The target is the esterase TesA.

Target sequence: MMWCSRLYGGVTGLSKALTLVFLTSAPLAAEQVAVVAFGDSLTQGYGLIEQNGLVPQMRRWLESQEVDVRLVNAGVSGDTTAGGLARIDWTLSDDIDAMIVTLGGNDMLRGFDPALSRQNLAGILAAAQVRDVDVLLVGMTAAGNYGPEYKQAFDEMYPELAKEYGALFSENFFAGLGSEDPSEVANLMQPDGIHPNAKGVALIVEALGPDVLRLVEKTQN

Starting minibinder sequence: MKEKVDEVVEEFEEELRNNPAERELLIALFETKEGRDEIKAAMRKVAEKLAAEDEDVSYSEGEVEDAAMNLFLRLGDIYLEFKAEQ

Co-folded model of the target and the binder:
Amino acid sequence: MMWCSRLYGGVTGLSKALTLVFLTSAPLAAEQVAVVAFGDSLTQGYGLIEQNGLVPQMRRWLESQEVDVRLVNAGVSGDTTAGGLARIDWTLSDDIDAMIVTLGGNDMLRGFDPALSRQNLAGILAAAQVRDVDVLLVGMTAAGNYGPEYKQAFDEMYPELAKEYGALFSENFFAGLGSEDPSEVANLMQPDGIHPNAKGVALIVEALGPDVLRLVEKTQN
Amino acid sequence: MKEKVDEVVEEFEEELRNNPAERELLIALFETKEGRDEIKAAMRKVAEKLAAEDEDVSYSEGEVEDAAMNLFLRLGDIYLEFKAEQ
Repeated sequence: MMWCSRLYGGVTGLSKALTLVFLTSAPLAAEQVAVVAFGDSLTQGYGLIEQNGLVPQMRRWLESQEVDVRLVNAGVSGDTTAGGLARIDWTLSDDIDAMIVTLGGNDMLRGFDPALSRQNLAGILAAAQVRDVDVLLVGMTAAGNYGPEYKQAFDEMYPELAKEYGALFSENFFAGLGSEDPSEVANLMQPDGIHPNAKGVALIVEALGPDVLRLVEKTQN
Repeated sequence: MKEKVDEVVEEFEEELRNNPAERELLIALFETKEGRDEIKAAMRKVAEKLAAEDEDVSYSEGEVEDAAMNLFLRLGDIYLEFKAEQ
């Protein structure tokens, strides 16, 4: 209660302030499509100033396409598919029409069993399905360092889950970077070689944006 | 804004750990949809205040909403830690 009061400039008691907000708030009728970007550090915008992150850049791209979308950043740095599953019910408020799922990269970086990653993603997709939330599932490709069976299981889970749950599918989050040669994409990455820089994000947005438009169209019909 | 959100979350966690009644209130609120909705609304007001206090940057509606969601999800992390300690 005191932490909320200090930040609100002296509003009495957390329970009184929360009660007043609840009693005076009504759900707004959705006049624009509400989309939540549900993901990890790639979604949150790790290492970038606010305006250069994935979600702010996607917002501007959608505006340039004359599409009026409320896009909400629900990225959590370090999030695995298990972390996402733990938060999905908190994230999908009643006003959310659609969701972009970008998860699994941290599972792969940690070498988690793809069968577990798949199970967790299925739970996330099921949570969206019971709420009539349309999904764009954004895939990733595993590196070969865990072997071809790991890579196949990891890579295949995305298109198979998208088909199973009737979700839209984008094959690879990094498709906009345009090269299999790491030296050609190094200038598009932060020094860690894992996270794109501002220019890399802009190219990712250009490639992913059309899939987000398809998601918005799906929710409007 | 990220640095301001980090500072606020650190203050929240410190206060919650030092005040068992507020910790129990946070836990109780996170257990229900209505409680989570109340926390989301409170974090929106915190994000609005942080944005208003910045004299150098004017934040869009979307940027304020992103900060509010991050504050909420960070409280969710604290909730999960408290539950694991029980």

The structures here were computed rather than measured, so every effect on binding should be heard as a prediction drawn from those models.

We begin with K40R and D77E. In the starting design, K40 on the binder's third helix hydrogen-bonded to the backbone of target W90, and D77 on the fourth formed a salt bridge with target R87. Predicted affinity improved over the starting design. R40 kept the hydrogen bond and also lay against target S93, while E77 gave up the salt bridge and only grazed target V76 and W90. Arginine's longer reach may have helped, though the mutations were not separated. This mutant became the reference, meaning the best design so far, on which further mutations were built.

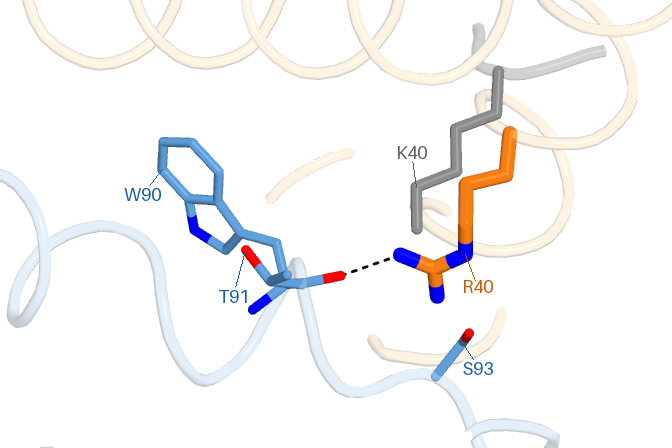
K40R beside target W90, T91 and S93, with the old side chain in gray, the new one in orange and target residues in blue. These views use one predicted model apiece and draw its polar contacts as dashes; the description keeps to bonds found in a majority of the models.

Next came E53D and Y79K. E53, on helix 3, had no lasting contact with the target, and Y79, on helix 4, rested on target W90. The mutant was predicted to bind about as tightly as the reference, which stayed in place. D53 remained uninvolved, and K79 still rested on W90. Lysine's hydrocarbon stem could apparently stand in for the ring.

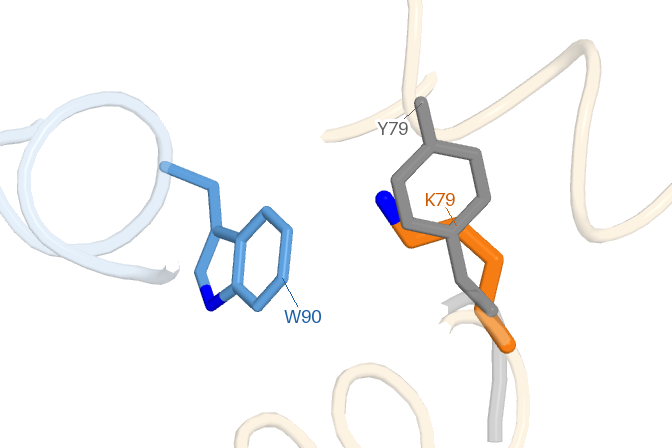
Y79K beside target W90.

Now consider G62K and F72Y, both on helix 4. G62 just brushed target R59, and F72 packed against target W90. Following these mutations, predicted binding was greatly reduced. K62 found a salt bridge with target D68, and Y72 hydrogen-bonded to the W90 backbone. But the binder shifted, and its R40 and D66 lost their hydrogen bonds to the target backbone. The new polar contacts seem to have been a poor trade, and we kept the reference.

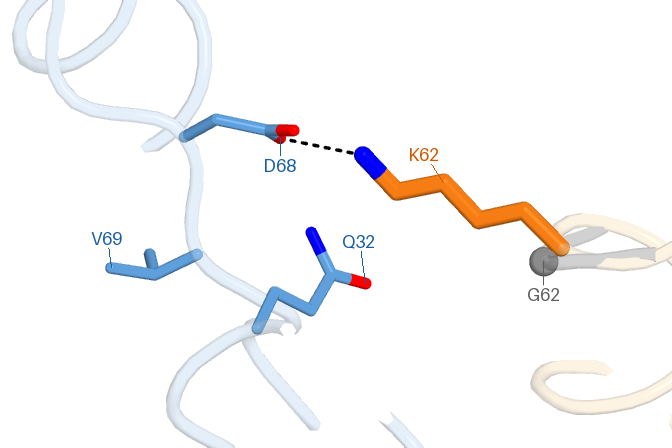
G62K near target Q32, D68 and V69, with the old binder laid onto the new pose.

The next mutant combined F12M on helix 1 with K49Q on helix 3. In the reference, F12 only grazed target L14, and K49 had no steady partner. In the models, this binder performed like the reference and was not adopted. The pose moved, binder M12 and L75 settled on target W3, and Q49 brushed target Y8. Rearranging contacts with the target's N-terminal segment seemed to buy little.

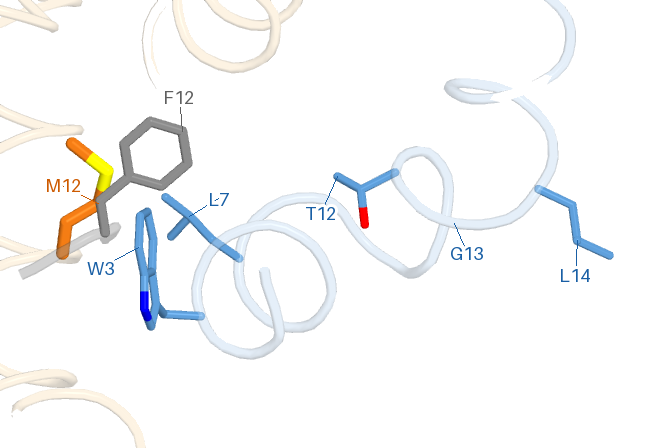
F12M among target W3, L7, T12, G13 and L14.

E38W and V46W put tryptophans on helix 3, where E38 had skimmed target L18 and V46 had made no lasting contact. Modeling suggested that the binder retained its affinity, so the reference stood. In a shifted pose, W38 packed against target C4, Y8 and L20, and W46 against target L7. Even large hydrophobic side chains brought no evident benefit along this segment.

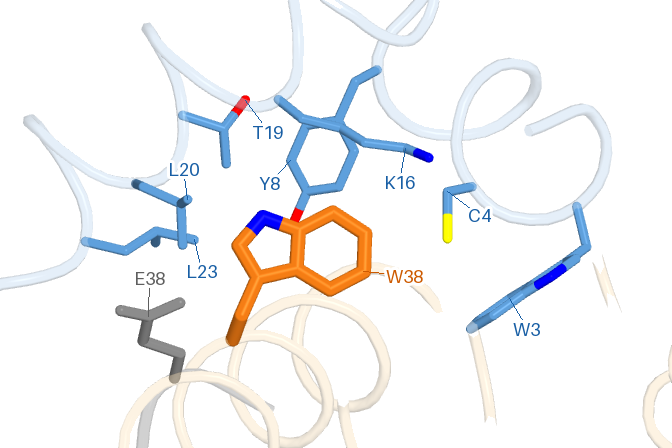
E38W with target W3, C4, Y8, K16, T19, L20 and L23.

F12M then returned, paired with E65D. F12 grazed target L14, while E65, on helix 4, lay across R70 and V72 of a target strand and formed a salt bridge with R70. Predicted affinity improved over the reference. The pose shifted, M12 again met target W3, and D65 kept both the salt bridge and the packing on target V72. Since F12M had brought no gain alongside K49Q, aspartate was the likelier contributor, perhaps because its shorter side chain let the helix sit better against the strand. Both mutations entered the new reference.

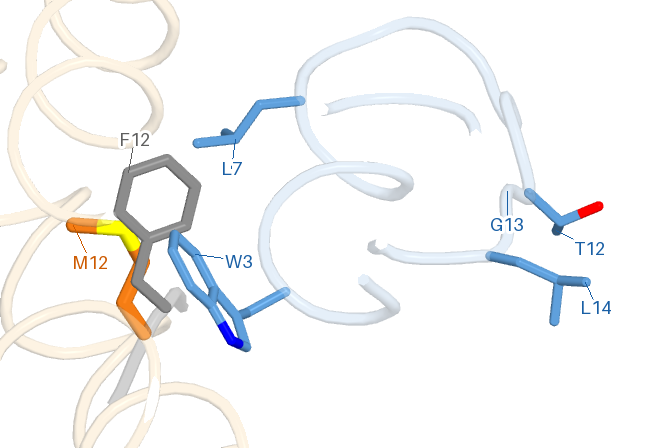
F12M with target W3, L7, T12, G13 and L14.

Then came D66Y and L73W on helix 4. D66 formed a salt bridge with target R59, packed against target N73 and hydrogen-bonded to its backbone, while L73 rested on target A74 and V76. The resulting binder was predicted to be far looser than the reference and was dropped. No reliable pose emerged, so there were no new contacts to read. Removing a well-connected carboxylate or crowding the leucine's site could each have been responsible.

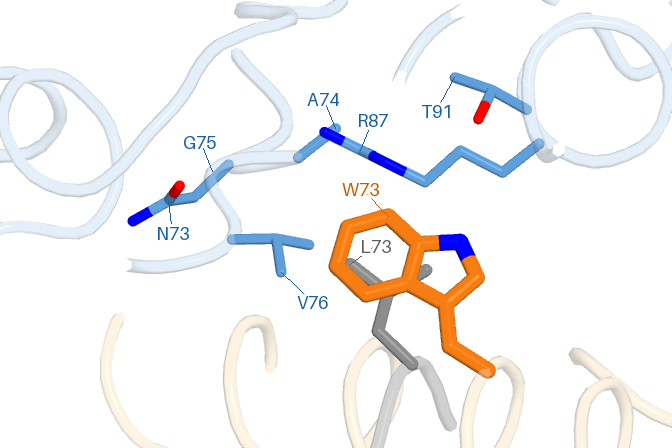
L73W with target N73, A74, G75, V76, R87 and T91.

K45E and K49Q removed positive charge from helix 3. K45 brushed target Y8, and K49 now lay against target L7 and hydrogen-bonded to its backbone. Following these mutations, predicted binding was essentially unaltered, and the reference stayed. E45 had no steady partner, Q49 only skimmed L7, and packing on target W3 thinned out. These N-terminal contacts appeared dispensable.

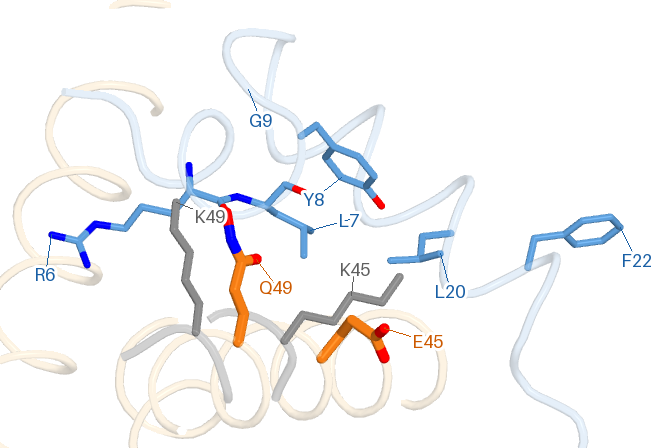
K49Q and K45E near target R6, L7, Y8, G9, L20 and F22.

What about N18A and E63Q? N18, on helix 1, made no lasting contact, and E63, on helix 4, sat near the like charge of target E50. The binder bearing them performed like the reference in the models, and neither was kept. A18 stayed out of contact, and Q63 lightly touched target E50 and R59. The repulsion had perhaps cost little to begin with.

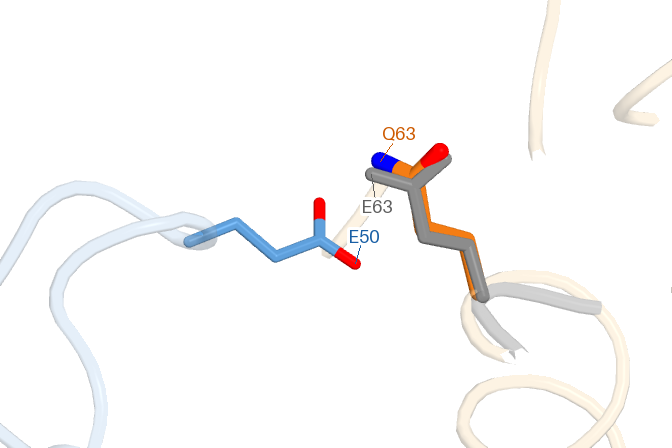
E63Q beside target E50.

K33L and D65N each removed a charge. K33, on helix 3, formed a salt bridge with D94 in a target loop, and D65 paired with target R70 and packed on target V72. Modeling suggested that the binder lost affinity, so the reference held. L33 had no steady contact, and N65 only brushed its neighbors on the strand. The missing salt bridges were the likely cause, though we cannot divide the cost between them.

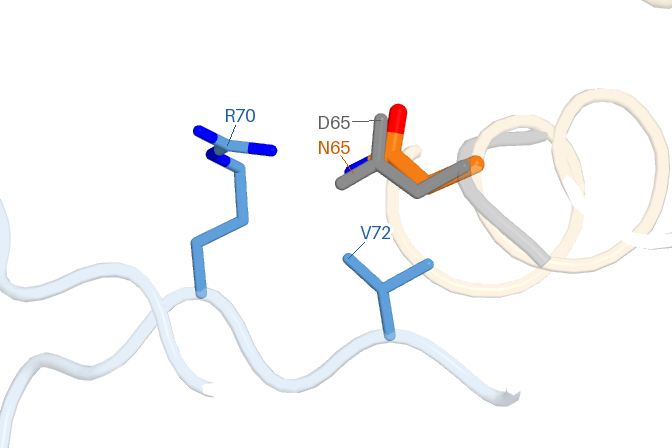
D65N beside target R70 and V72.

With D65E and E77S, position 65 went back to glutamate. D65 engaged target R70 and V72, while E77 just grazed target V76 and W90. Predicted affinity diminished versus the reference, which we kept. E65 made the same kinds of contact as aspartate, and S77 skimmed W90, so these contacts did not explain the drop. It did fit a preference for the shorter acid at 65, although E77S may have contributed.

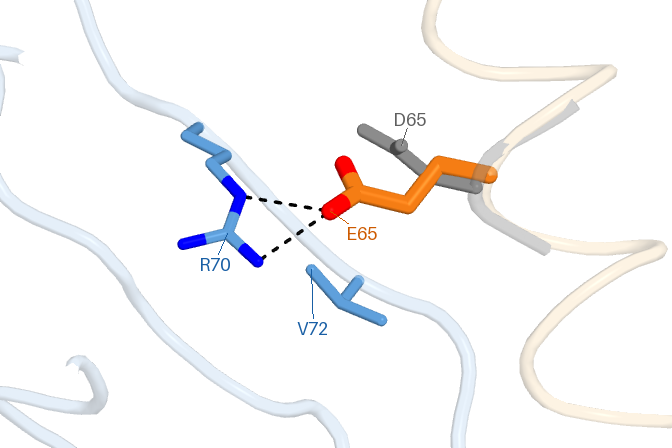
D65E beside target R70 and V72.

Next were R40N and D66I. R40 held the backbone of target W90 and lay against target S93, and D66 engaged target R59 and N73. This mutant was predicted to be a much looser binder than the reference and was set aside. The models gave no dependable pose. Isoleucine cannot reproduce aspartate's polar bonds, and asparagine may be too short to replace arginine, so both anchors had plausibly gone at once.

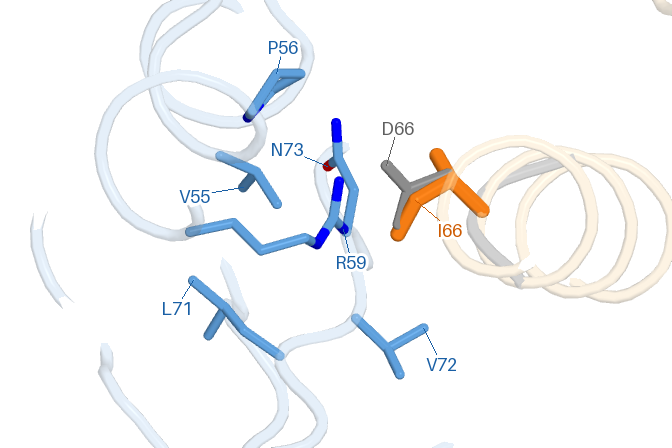
D66I near target V55, P56, R59, L71, V72 and N73, with the mutant laid onto the earlier design's pose.

We turn to E22S and L80M. E22, on helix 2, hydrogen-bonded to the backbone of target M2 and packed against M2 and W3, while L80, on helix 4, rested on target W90. Predicted binding was about unaltered, leaving the reference as it was. S22 lost hold of the target's N-terminus at no apparent cost, and M80 still rested on W90, suggesting that either nonpolar side chain could serve.

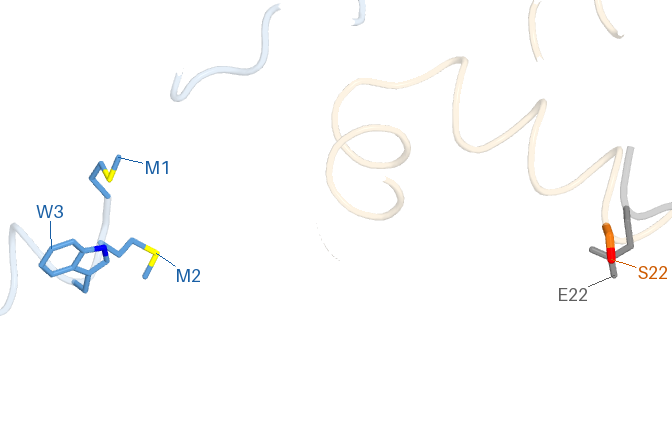
E22S near target M1, M2 and W3.

Another mutant carried M1E and A42M. The binder's M1 brushed target E50, and A42, on helix 3, made a backbone hydrogen bond to target Y8. This binder underperformed the reference in the models and was not kept. E1 had no steady contact, while M42 preserved the hydrogen bond and added packing on target C4. An acid near E50 might have been unwelcome, but the contacts offered no clear explanation.

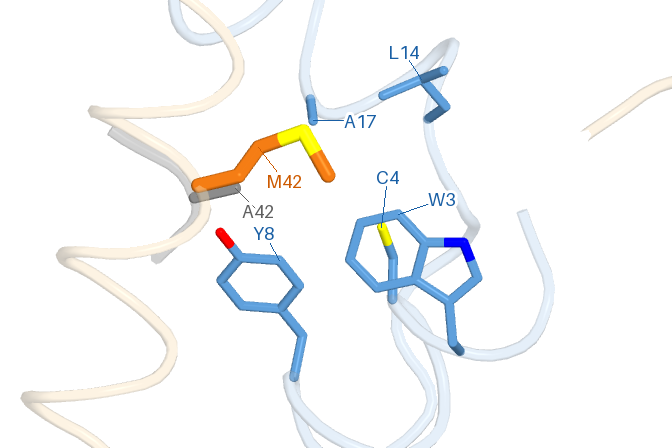
A42M among target W3, C4, Y8, L14 and A17.

E61K and F72V both lay on helix 4. E61 had no lasting contact, and F72 packed against target W90. Modeling suggested that the binder gained affinity. The pose shifted, with binder V72 still on W90 and binder R36 now reaching target D89, while contacts with target M2 and W3 fell away. K61 sat near the like charge of target R70, hardly an obvious benefit. The smaller valine may have let the binder settle better around W90, but neither mutation was tested alone. This mutant became the reference.

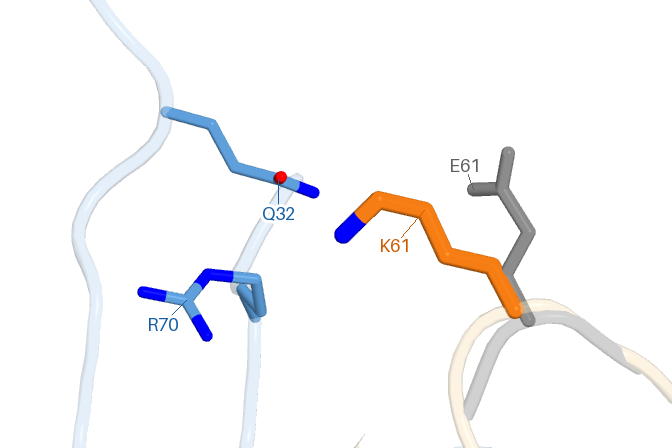
E61K near target Q32 and R70.

Then we have R40A and L73F. R40 still gripped the backbone of target W90 and touched target S93, and L73 rested on target A74 and V76. Predicted affinity diminished sharply versus the reference, which was retained. A40 made no steady contact, while F73, in a shifted pose, added target R87, W90 and T91 to the leucine's partners. That broader packing may have failed to repay the lost hydrogen bond, or the ring itself may have pushed the binder out of position.

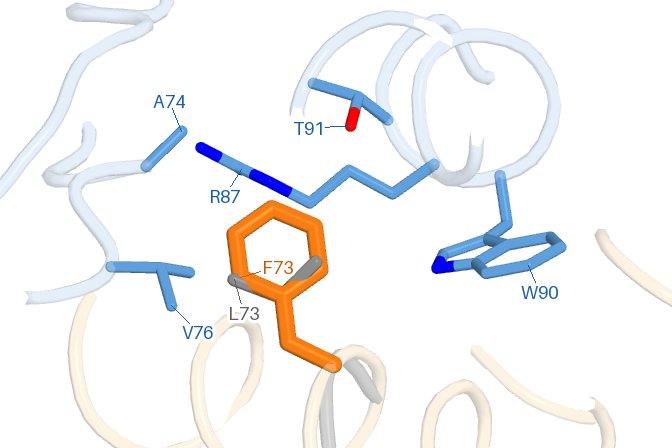
L73F among target A74, V76, R87, W90 and T91, with the old binder laid onto the new pose.

G62R and D65E both lengthened side chains on helix 4. G62 brushed target R59, and D65 now packed on target R70 and V72 without a salt bridge. The mutant was predicted to be a looser binder than the reference and was not adopted. The pose moved, and R62 pressed against target R59 and R70, bringing like charges together. E65 formed a salt bridge with R70 but no longer packed on target V72. Either mutation could have hurt, since both a long basic residue at 62 and a return to glutamate at 65 had accompanied earlier predicted losses.

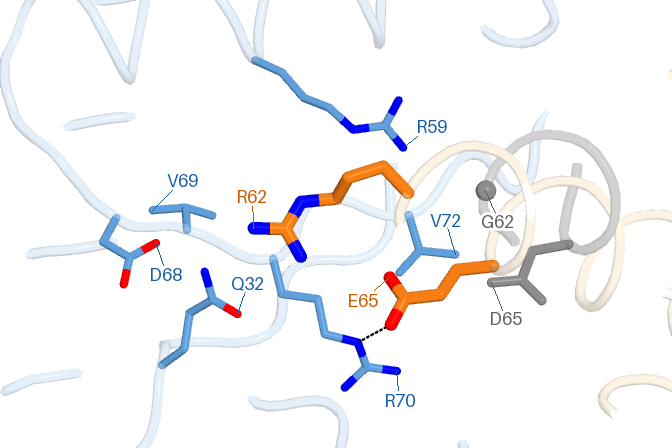
G62R and D65E with target Q32, R59, D68, V69, R70 and V72.

The best design overall was therefore the reference carrying F12M, K40R, E61K, E65D, F72V and D77E. It was predicted to bind far better than the starting design, with a confidently modeled interface.

Final sequence: MKEKVDEVVEEMEEELRNNPAERELLIALFETKEGRDEIRAAMRKVAEKLAAEDEDVSYSKGEVDDAAMNLVLRLGEIYLEFKAEQ

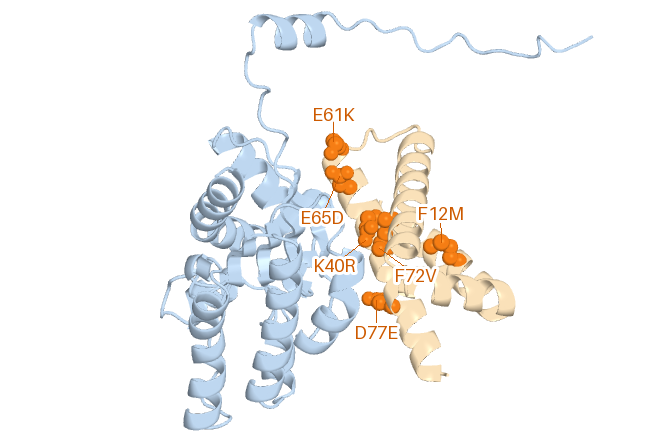
The whole final complex, with the target in pale blue, the binder in pale orange and side chains that differ from the start as orange spheres.

So what does TesA want from a binder? The predictions favored enclosing the target's helical W90 with binder F30, R36, V72, Y79 and L80. A side chain able to pack mattered more than an aromatic ring at 72 and 79, and methionine could serve at 80. Beside that patch, they favored arginine at 40 to reach the W90 backbone and lysine at 33 to pair with target D94.

Along the target strand, they favored a short acid at binder position 65 against target R70 and V72, and aspartate at 66 to engage target R59 and the N73 backbone. Nonpolar M69 and L73 on the binder covered target V72, A74 and V76, and glycine at 62 left room beside target R59.

The models argued against long basic side chains at 62, aromatics at 73, shortening R40, and removing the charge at 33, 65 or 66, though each of those mutations was made with a partner. Extra contacts with the target's N-terminal segment brought no clear predicted gain, and that segment was absent from the final interface. What the predictions favored was well-fitted packing around W90 and along the strand, with the polar anchors preserved.